A lysine near the end of the target chain sits in a crowded spot, with aromatic rings from the binder against its side chain and binder glutamates around its charge. It belongs to a luciferase domain-containing protein from Streptosporangiales, which presents a mostly helical surface to a 65-residue minibinder.

Target sequence: MAGMTAWRRTAERHGPYVARAVAEFRSWPALAVSDTRRGPKFAVHGTEILRLSGADEVQVRLTAPAIDRLAPYLRECGQVQACPDRAWVAVQVDAEPDLDLLFALTSVAIKEHVA

Starting binder: SERARREAEIIRRILDRLSAIFLAGPSEEGIAKVKEYIRIIESFNPTPFSQILKQYAEEALEELQ

Modelled complex:
Amino acid sequence: MAGMTAWRRTAERHGPYVARAVAEFRSWPALAVSDTRRGPKFAVHGTEILRLSGADEVQVRLTAPAIDRLAPYLRECGQVQACPDRAWVAVQVDAEPDLDLLFALTSVAIKEHVA
Amino acid sequence: SERARREAEIIRRILDRLSAIFLAGPSEEGIAKVKEYIRIIESFNPTPFSQILKQYAEEALEELQ
Repeated sequence: MAGMTAWRRTAERHGPYVARAVAEFRSWPALAVSDTRRGPKFAVHGTEILRLSGADEVQVRLTAPAIDRLAPYLRECGQVQACPDRAWVAVQVDAEPDLDLLFALTSVAIKEHVA
Repeated sequence: SERARREAEIIRRILDRLSAIFLAGPSEEGIAKVKEYIRIIESFNPTPFSQILKQYAEEALEELQ
């Protein structure tokens, strides 16, 4: 069997910006990557801090205290939405500036989990 | 604008360097660099993005000291 069918090969679940973000995160030394059937998992000290939650969405585990400290600025970021779990934010990633914000928030999340 | 693009490029480079400095742990050189980066960010037109980065840098500085 030659692997995936045409349907499975074309079932790319992520938009181009999320795909670029994933490729970049694989290069980050602070992120432990494990590849699973449901996609890559990115963790810091055993805690998953990124979720690939949609075609144009990445969720980041900032922690509730960090969200509280950043709230004045996060409220003004239209691409950032709350999650039911108060430790997480959802980031819409469909333009270059969204990647910049995602990378900054991921750096915050890393700091919160290594300290 | 061209200015906004340049500032974004500088901010991305600062982010990479801040992360490396924080992960390396306390040093006088690292602390001085983080202070320099905060001054650079403060020279930019404030945006929600630059303010998030500034907050990250300030918290990293506090933890290094």

All structures and binding effects here are computed predictions, and none is an experimental measurement. Every swap is made in the binder, and each variant is built on, and compared with, the best design so far.

## Histidine at 12

Problem: What does Arg12→His do in helix 1?

Solution: Predicted binding is far weaker. The arginine lies against the target's Asp100 and forms a salt bridge with it, whereas the variant has no reliable placement. Histidine is shorter and mostly neutral, so it probably cannot maintain that pairing.

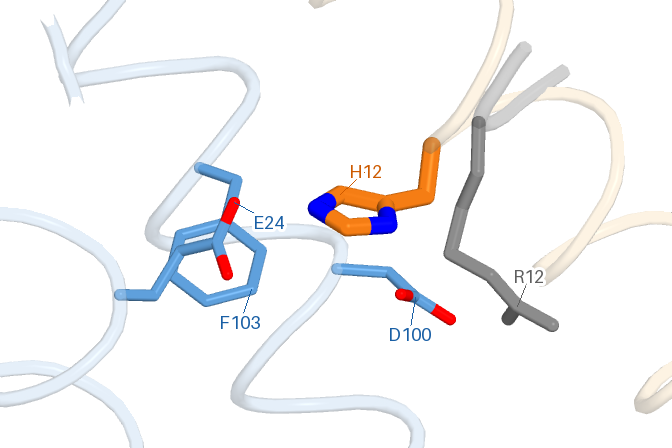
Arg12→His, with the old side chain gray, the new one orange, and target Glu24, Asp100 and Phe103 blue. Here and below, any dashes link polar atoms that lie close in one sampled model; the discussion ignores those that don't recur across predictions.

## Isoleucine at 23

Problem: Does Leu23→Ile, an exchange of isomers in helix 1, matter?

Solution: The variant ranks far worse. Leucine rests on target Ala30 and Val114; with isoleucine, the binder's position becomes uncertain. Both are hydrophobic, so branching next to the backbone may be what fits poorly.

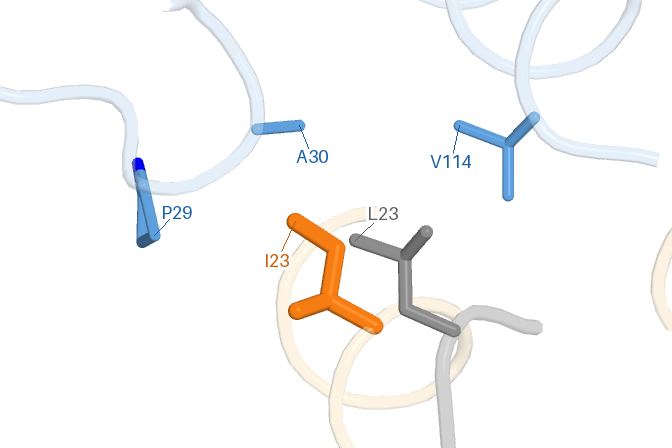
Leu23→Ile beside target Pro29, Ala30 and Val114.

## Glutamate at 22

Problem: How does Phe22→Glu fare in helix 1?

Solution: Predicted binding is much weaker. The ring covers target Lys111 and Val114, and no convincing complex emerges without it. Glutamate could in principle pair with lysine, but this spot seems to need nonpolar surface.

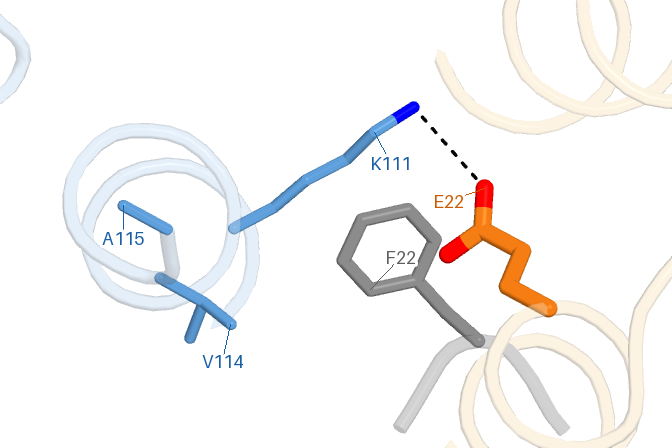
Phe22→Glu with target Lys111, Val114 and Ala115.

## Glycine at 49

Problem: What follows from Phe49→Gly in helix 3?

Solution: It ranks far worse. Phenylalanine sits against target Asp100, Leu101 and Ala104, while glycine only grazes the latter two. Binder Arg12 also loses its salt bridge and nears the target's positive Arg20, and binder Phe22 and Leu23 leave target Val114. Removing the side chain apparently unsettles helix 1 too.

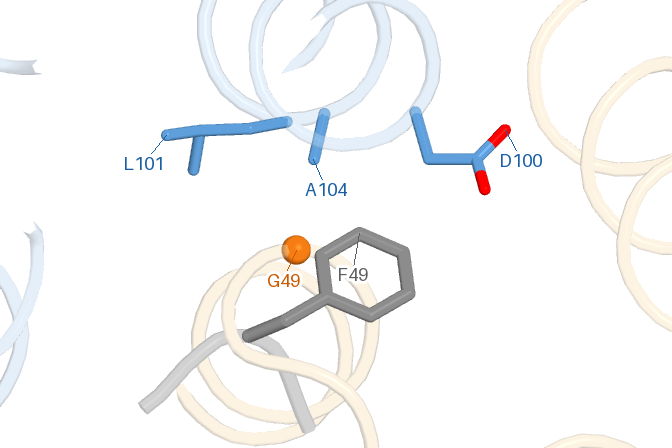
Phe49→Gly facing target Asp100, Leu101 and Ala104.

## Arginine at 56

Problem: Where does Tyr56→Arg, further along helix 3, rank?

Solution: Far worse. Tyrosine lies across target Ser107, Val108 and Lys111, and the arginine variant cannot be placed dependably. A likely cost is trading a flat ring for a flexible, positive side chain beside that lysine.

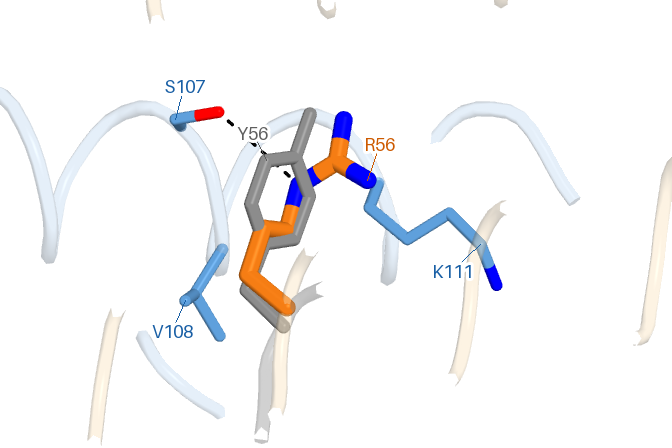
Tyr56→Arg near target Ser107, Val108 and Lys111.

## Tyrosines at 15 and 23

Problem: What if helix 1 takes both Leu15→Tyr and Leu23→Tyr?

Solution: Modelled binding is far weaker, and the arrangement is unclear. Binder Leu15 nestles among target Phe103, Ala104 and Ser107, while binder Leu23 meets target Ala30 and Val114. Tyrosine may be too bulky at either site, but the effects cannot be separated.

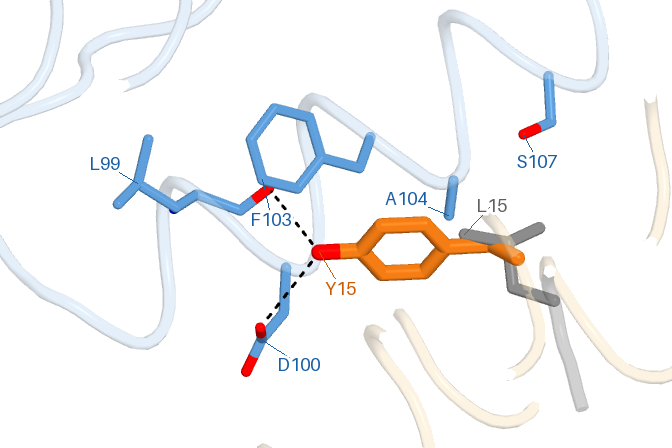
Leu15→Tyr among target Leu99, Asp100, Phe103, Ala104 and Ser107.

## Phenylalanine at 15

Problem: And what of Leu15→Phe alone?

Solution: This ranks far worse as well. Leucine's fit against target Phe103, Ala104 and Ser107 gives way to an uncertain complex. Since phenylalanine is also nonpolar, size or shape is the likelier difficulty.

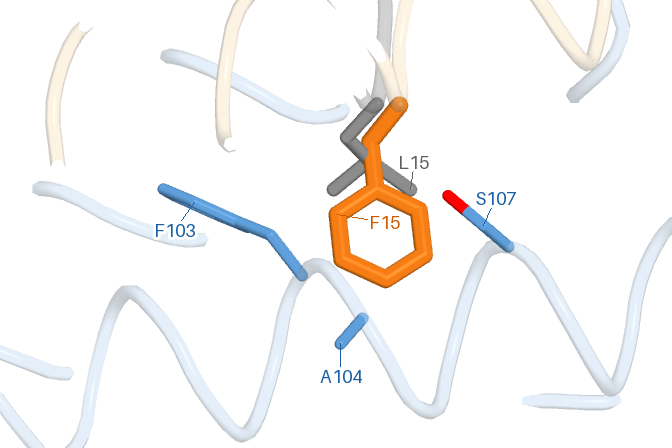
Leu15→Phe beside target Phe103, Ala104 and Ser107.

## Aromatics at 48 and 56

Problem: How do Pro48→Phe and Tyr56→Trp perform together in helix 3?

Solution: Predicted binding is much weaker, so the start remains the best design so far. Proline touches target Glu76, and tyrosine spans target Ser107, Val108 and Lys111; the replacements' contacts are unreliable. Either larger side chain might crowd the interface.

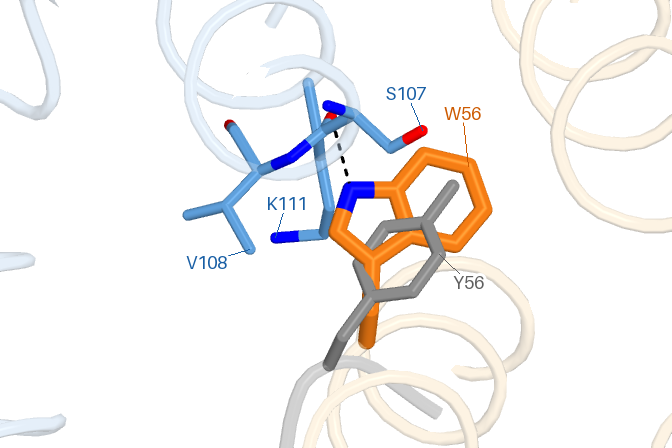
Tyr56→Trp with target Ser107, Val108 and Lys111.

## Arginine at 19, isoleucine at 60

Problem: What comes of Ser19→Arg in helix 1 with Ala60→Ile in helix 3?

Solution: The variant ranks far better, and both swaps are carried forward. Serine hardly reaches target Ser107, but arginine lies against it, hydrogen-bonds to it and extends to the target's loop residue Trp28. Isoleucine, like alanine, only brushes target Lys111. The contacts suggest that arginine contributes more, although neither swap is tested alone. The gain comes despite binder Asp16 now approaching the target's similarly charged Glu24.

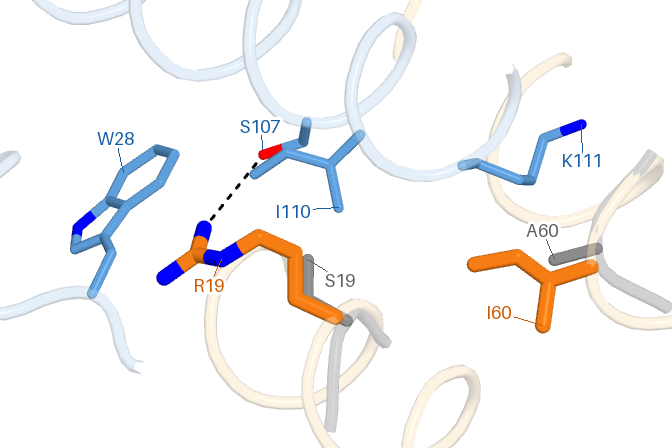
Ser19→Arg and Ala60→Ile with target Trp28, Ser107, Ile110 and Lys111.

## Proline at 15, lysine at 23

Problem: What is the effect of Leu15→Pro with Leu23→Lys?

Solution: Computed binding is far weaker, with no trustworthy arrangement. Both leucines are gone from their largely nonpolar patches, around target Phe103 and Val114 respectively. Proline may distort helix 1, lysine may bring unwelcome charge, or both.

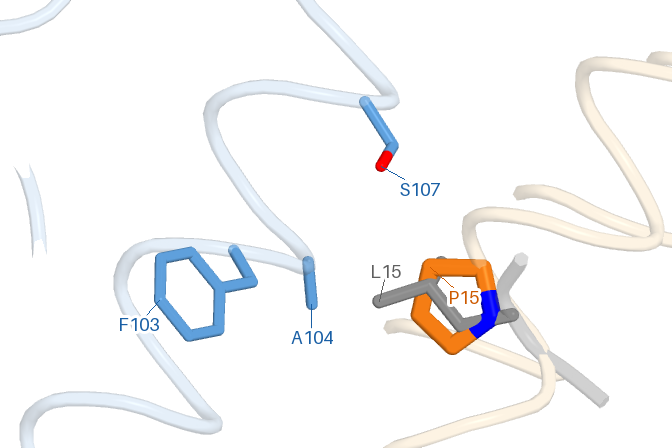
Leu15→Pro, with the variant overlaid on the earlier design's pose, near target Phe103, Ala104 and Ser107.

## Tryptophan at 49

Problem: Does Phe49→Trp move the ranking?

Solution: It stays about level, and the swap is not kept. Tryptophan retains contact with target Asp100 and Leu101 and adds a hydrogen bond to the Asp100 backbone, but loses target Ala104. Gain and loss may cancel.

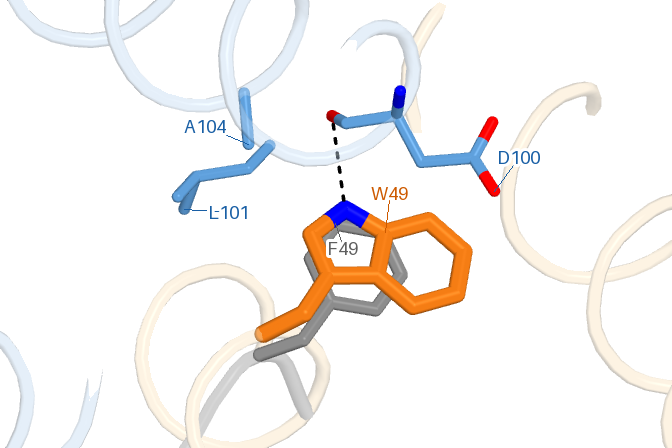
Phe49→Trp beside target Asp100, Leu101 and Ala104.

## Leucine at 49

Problem: How does Phe49→Leu compare?

Solution: Predicted binding is stronger, and leucine joins the best design so far. It too keeps target Asp100 and Leu101 while giving up Ala104, and neighboring binder Pro48 now reaches target Cys77. Perhaps leucine lets this end of the helix settle more closely than either aromatic does, while supplying the bulk that glycine lacks.

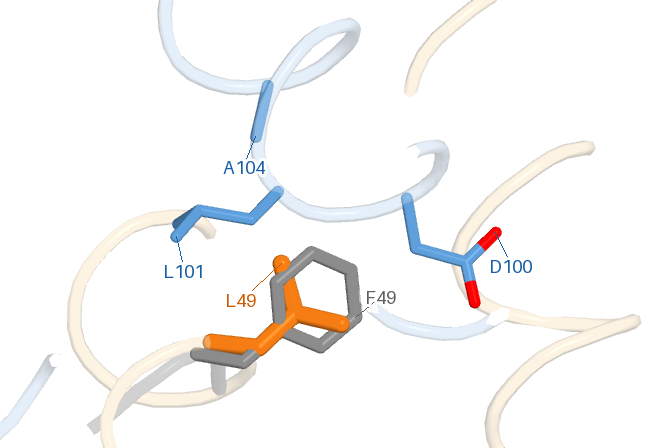
Phe49→Leu with target Asp100, Leu101 and Ala104.

## Tyrosine at 15, leucine at 52

Problem: What happens when Leu15→Tyr accompanies the helix 3 swap Ile52→Leu?

Solution: The pair ranks far worse, and its placement is doubtful. Binder Ile52 occupies a hydrophobic patch formed by target Leu70, Tyr73 and Leu105. Given the result with phenylalanine at 15, tyrosine alone could explain the drop, leaving the effect of leucine at 52 unknown.

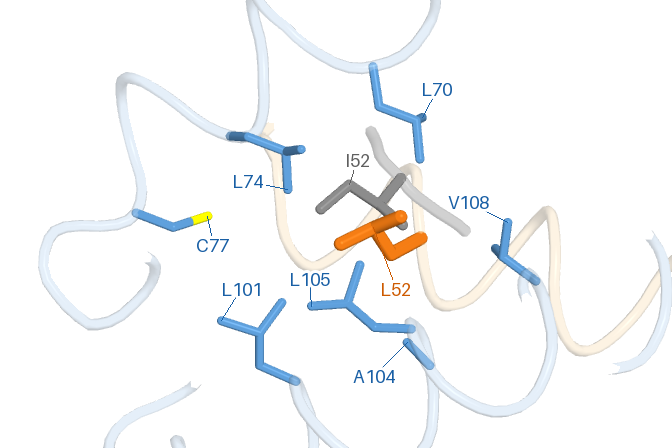
Ile52→Leu amid target residues including Leu70, Leu74, Leu101 and Leu105.

## Leucine at 19, isoleucine at 49

Problem: Where do Arg19→Leu and Leu49→Ile leave the design?

Solution: It ranks worse. Leucine at 19 touches target Ile110 but gives up Trp28 and Ser107, hydrogen bond included. Isoleucine at 49 keeps target Leu101 and loses Asp100. Either loss may matter, and together they seem to outweigh binder Ile60 settling onto target Lys111 and binder Asp16 parting from target Glu24.

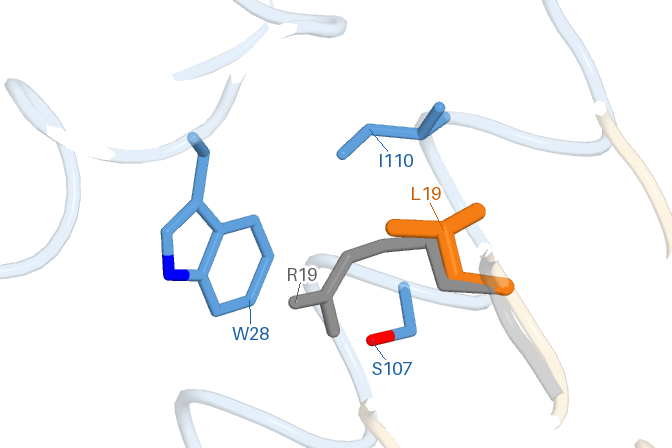
Arg19→Leu near target Trp28, Ser107 and Ile110.

## Glutamate at 20, methionine at 51

Problem: What do Ala20→Glu in helix 1 and Gln51→Met in helix 3 bring?

Solution: Predicted binding is essentially unchanged, and neither is kept. Position 20 makes no lasting contact with the target before or after, and methionine leans on target Tyr73 as glutamine does.

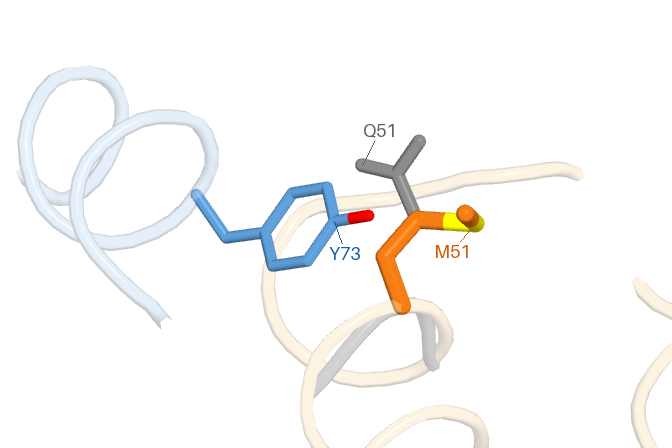
Gln51→Met beside target Tyr73.

## Asparagine at 51

Problem: Does shortening the side chain through Gln51→Asn make a difference?

Solution: The ranking is about the same, so glutamine stays. Asparagine also meets target Tyr73, which suggests that this contact tolerates some variety in length and polarity.

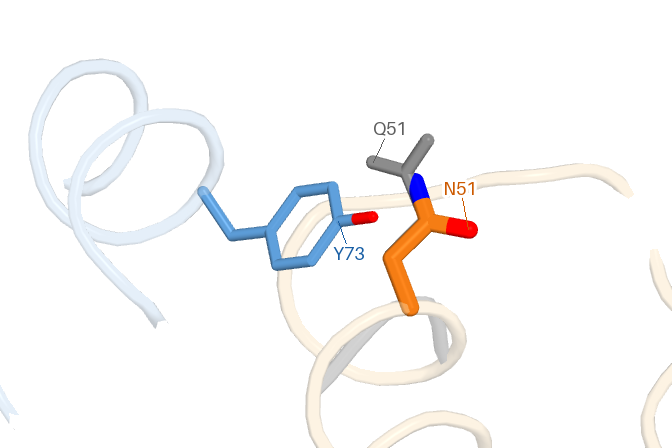
Gln51→Asn next to target Tyr73.

## Tyrosine at 22, aspartate at 59

Problem: How does Phe22→Tyr fare alongside the helix 3 swap Glu59→Asp?

Solution: The variant ranks about level and is not adopted. Tyrosine preserves the ring's contacts with target Lys111 and Val114. Aspartate keeps the salt bridge to target Arg69 and loses the one to Lys111, but also escapes the target's negative Glu112, while binder Ile60 comes to rest on Lys111. These changes may balance.

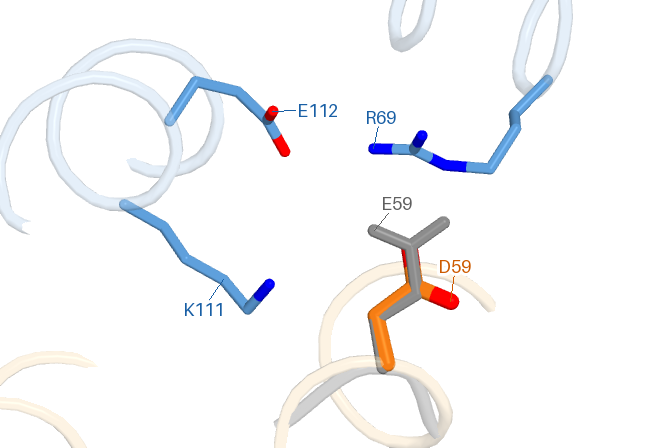
Glu59→Asp with target Arg69, Lys111 and Glu112.

## What the target wants

The best design overall carries Ser19→Arg, Phe49→Leu and Ala60→Ile. It ranks far better than the start, and its interface is predicted with confidence.

Final binder: SERARREAEIIRRILDRLRAIFLAGPSEEGIAKVKEYIRIIESFNPTPLSQILKQYAEEILEELQ

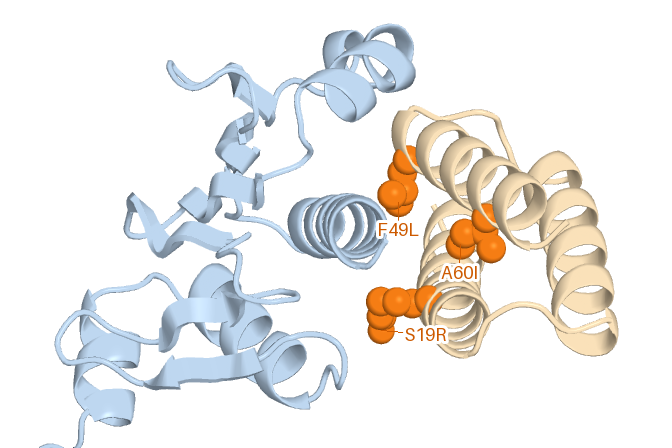
The whole final complex, with the target pale blue, the binder pale orange, and side chains that differ from the start as orange spheres.

On binder helix 1, the predictions favor arginine at 12 to pair with target Asp100, and probably arginine at 19 to reach target Trp28 and Ser107. They favor leucines at 15 and 23, and an aromatic ring at 22 over target Lys111 and Val114.

On binder helix 3, they favor a medium-sized hydrophobic leucine at 49 and tyrosine at 56. The best model also keeps Ile52 on the target's hydrophobic patch and an acidic residue at 59 beside target Arg69, though neither position is varied alone. Binder positions 20 and 51 appear tolerant.

The predictions argue against rings at binder position 15, histidine at 12, isoleucine at 23, glycine at 49, and replacing the ring at 22 with glutamate or that at 56 with arginine. This surface appears to want closely fitting nonpolar side chains, bordered by polar ones long enough to reach their partners.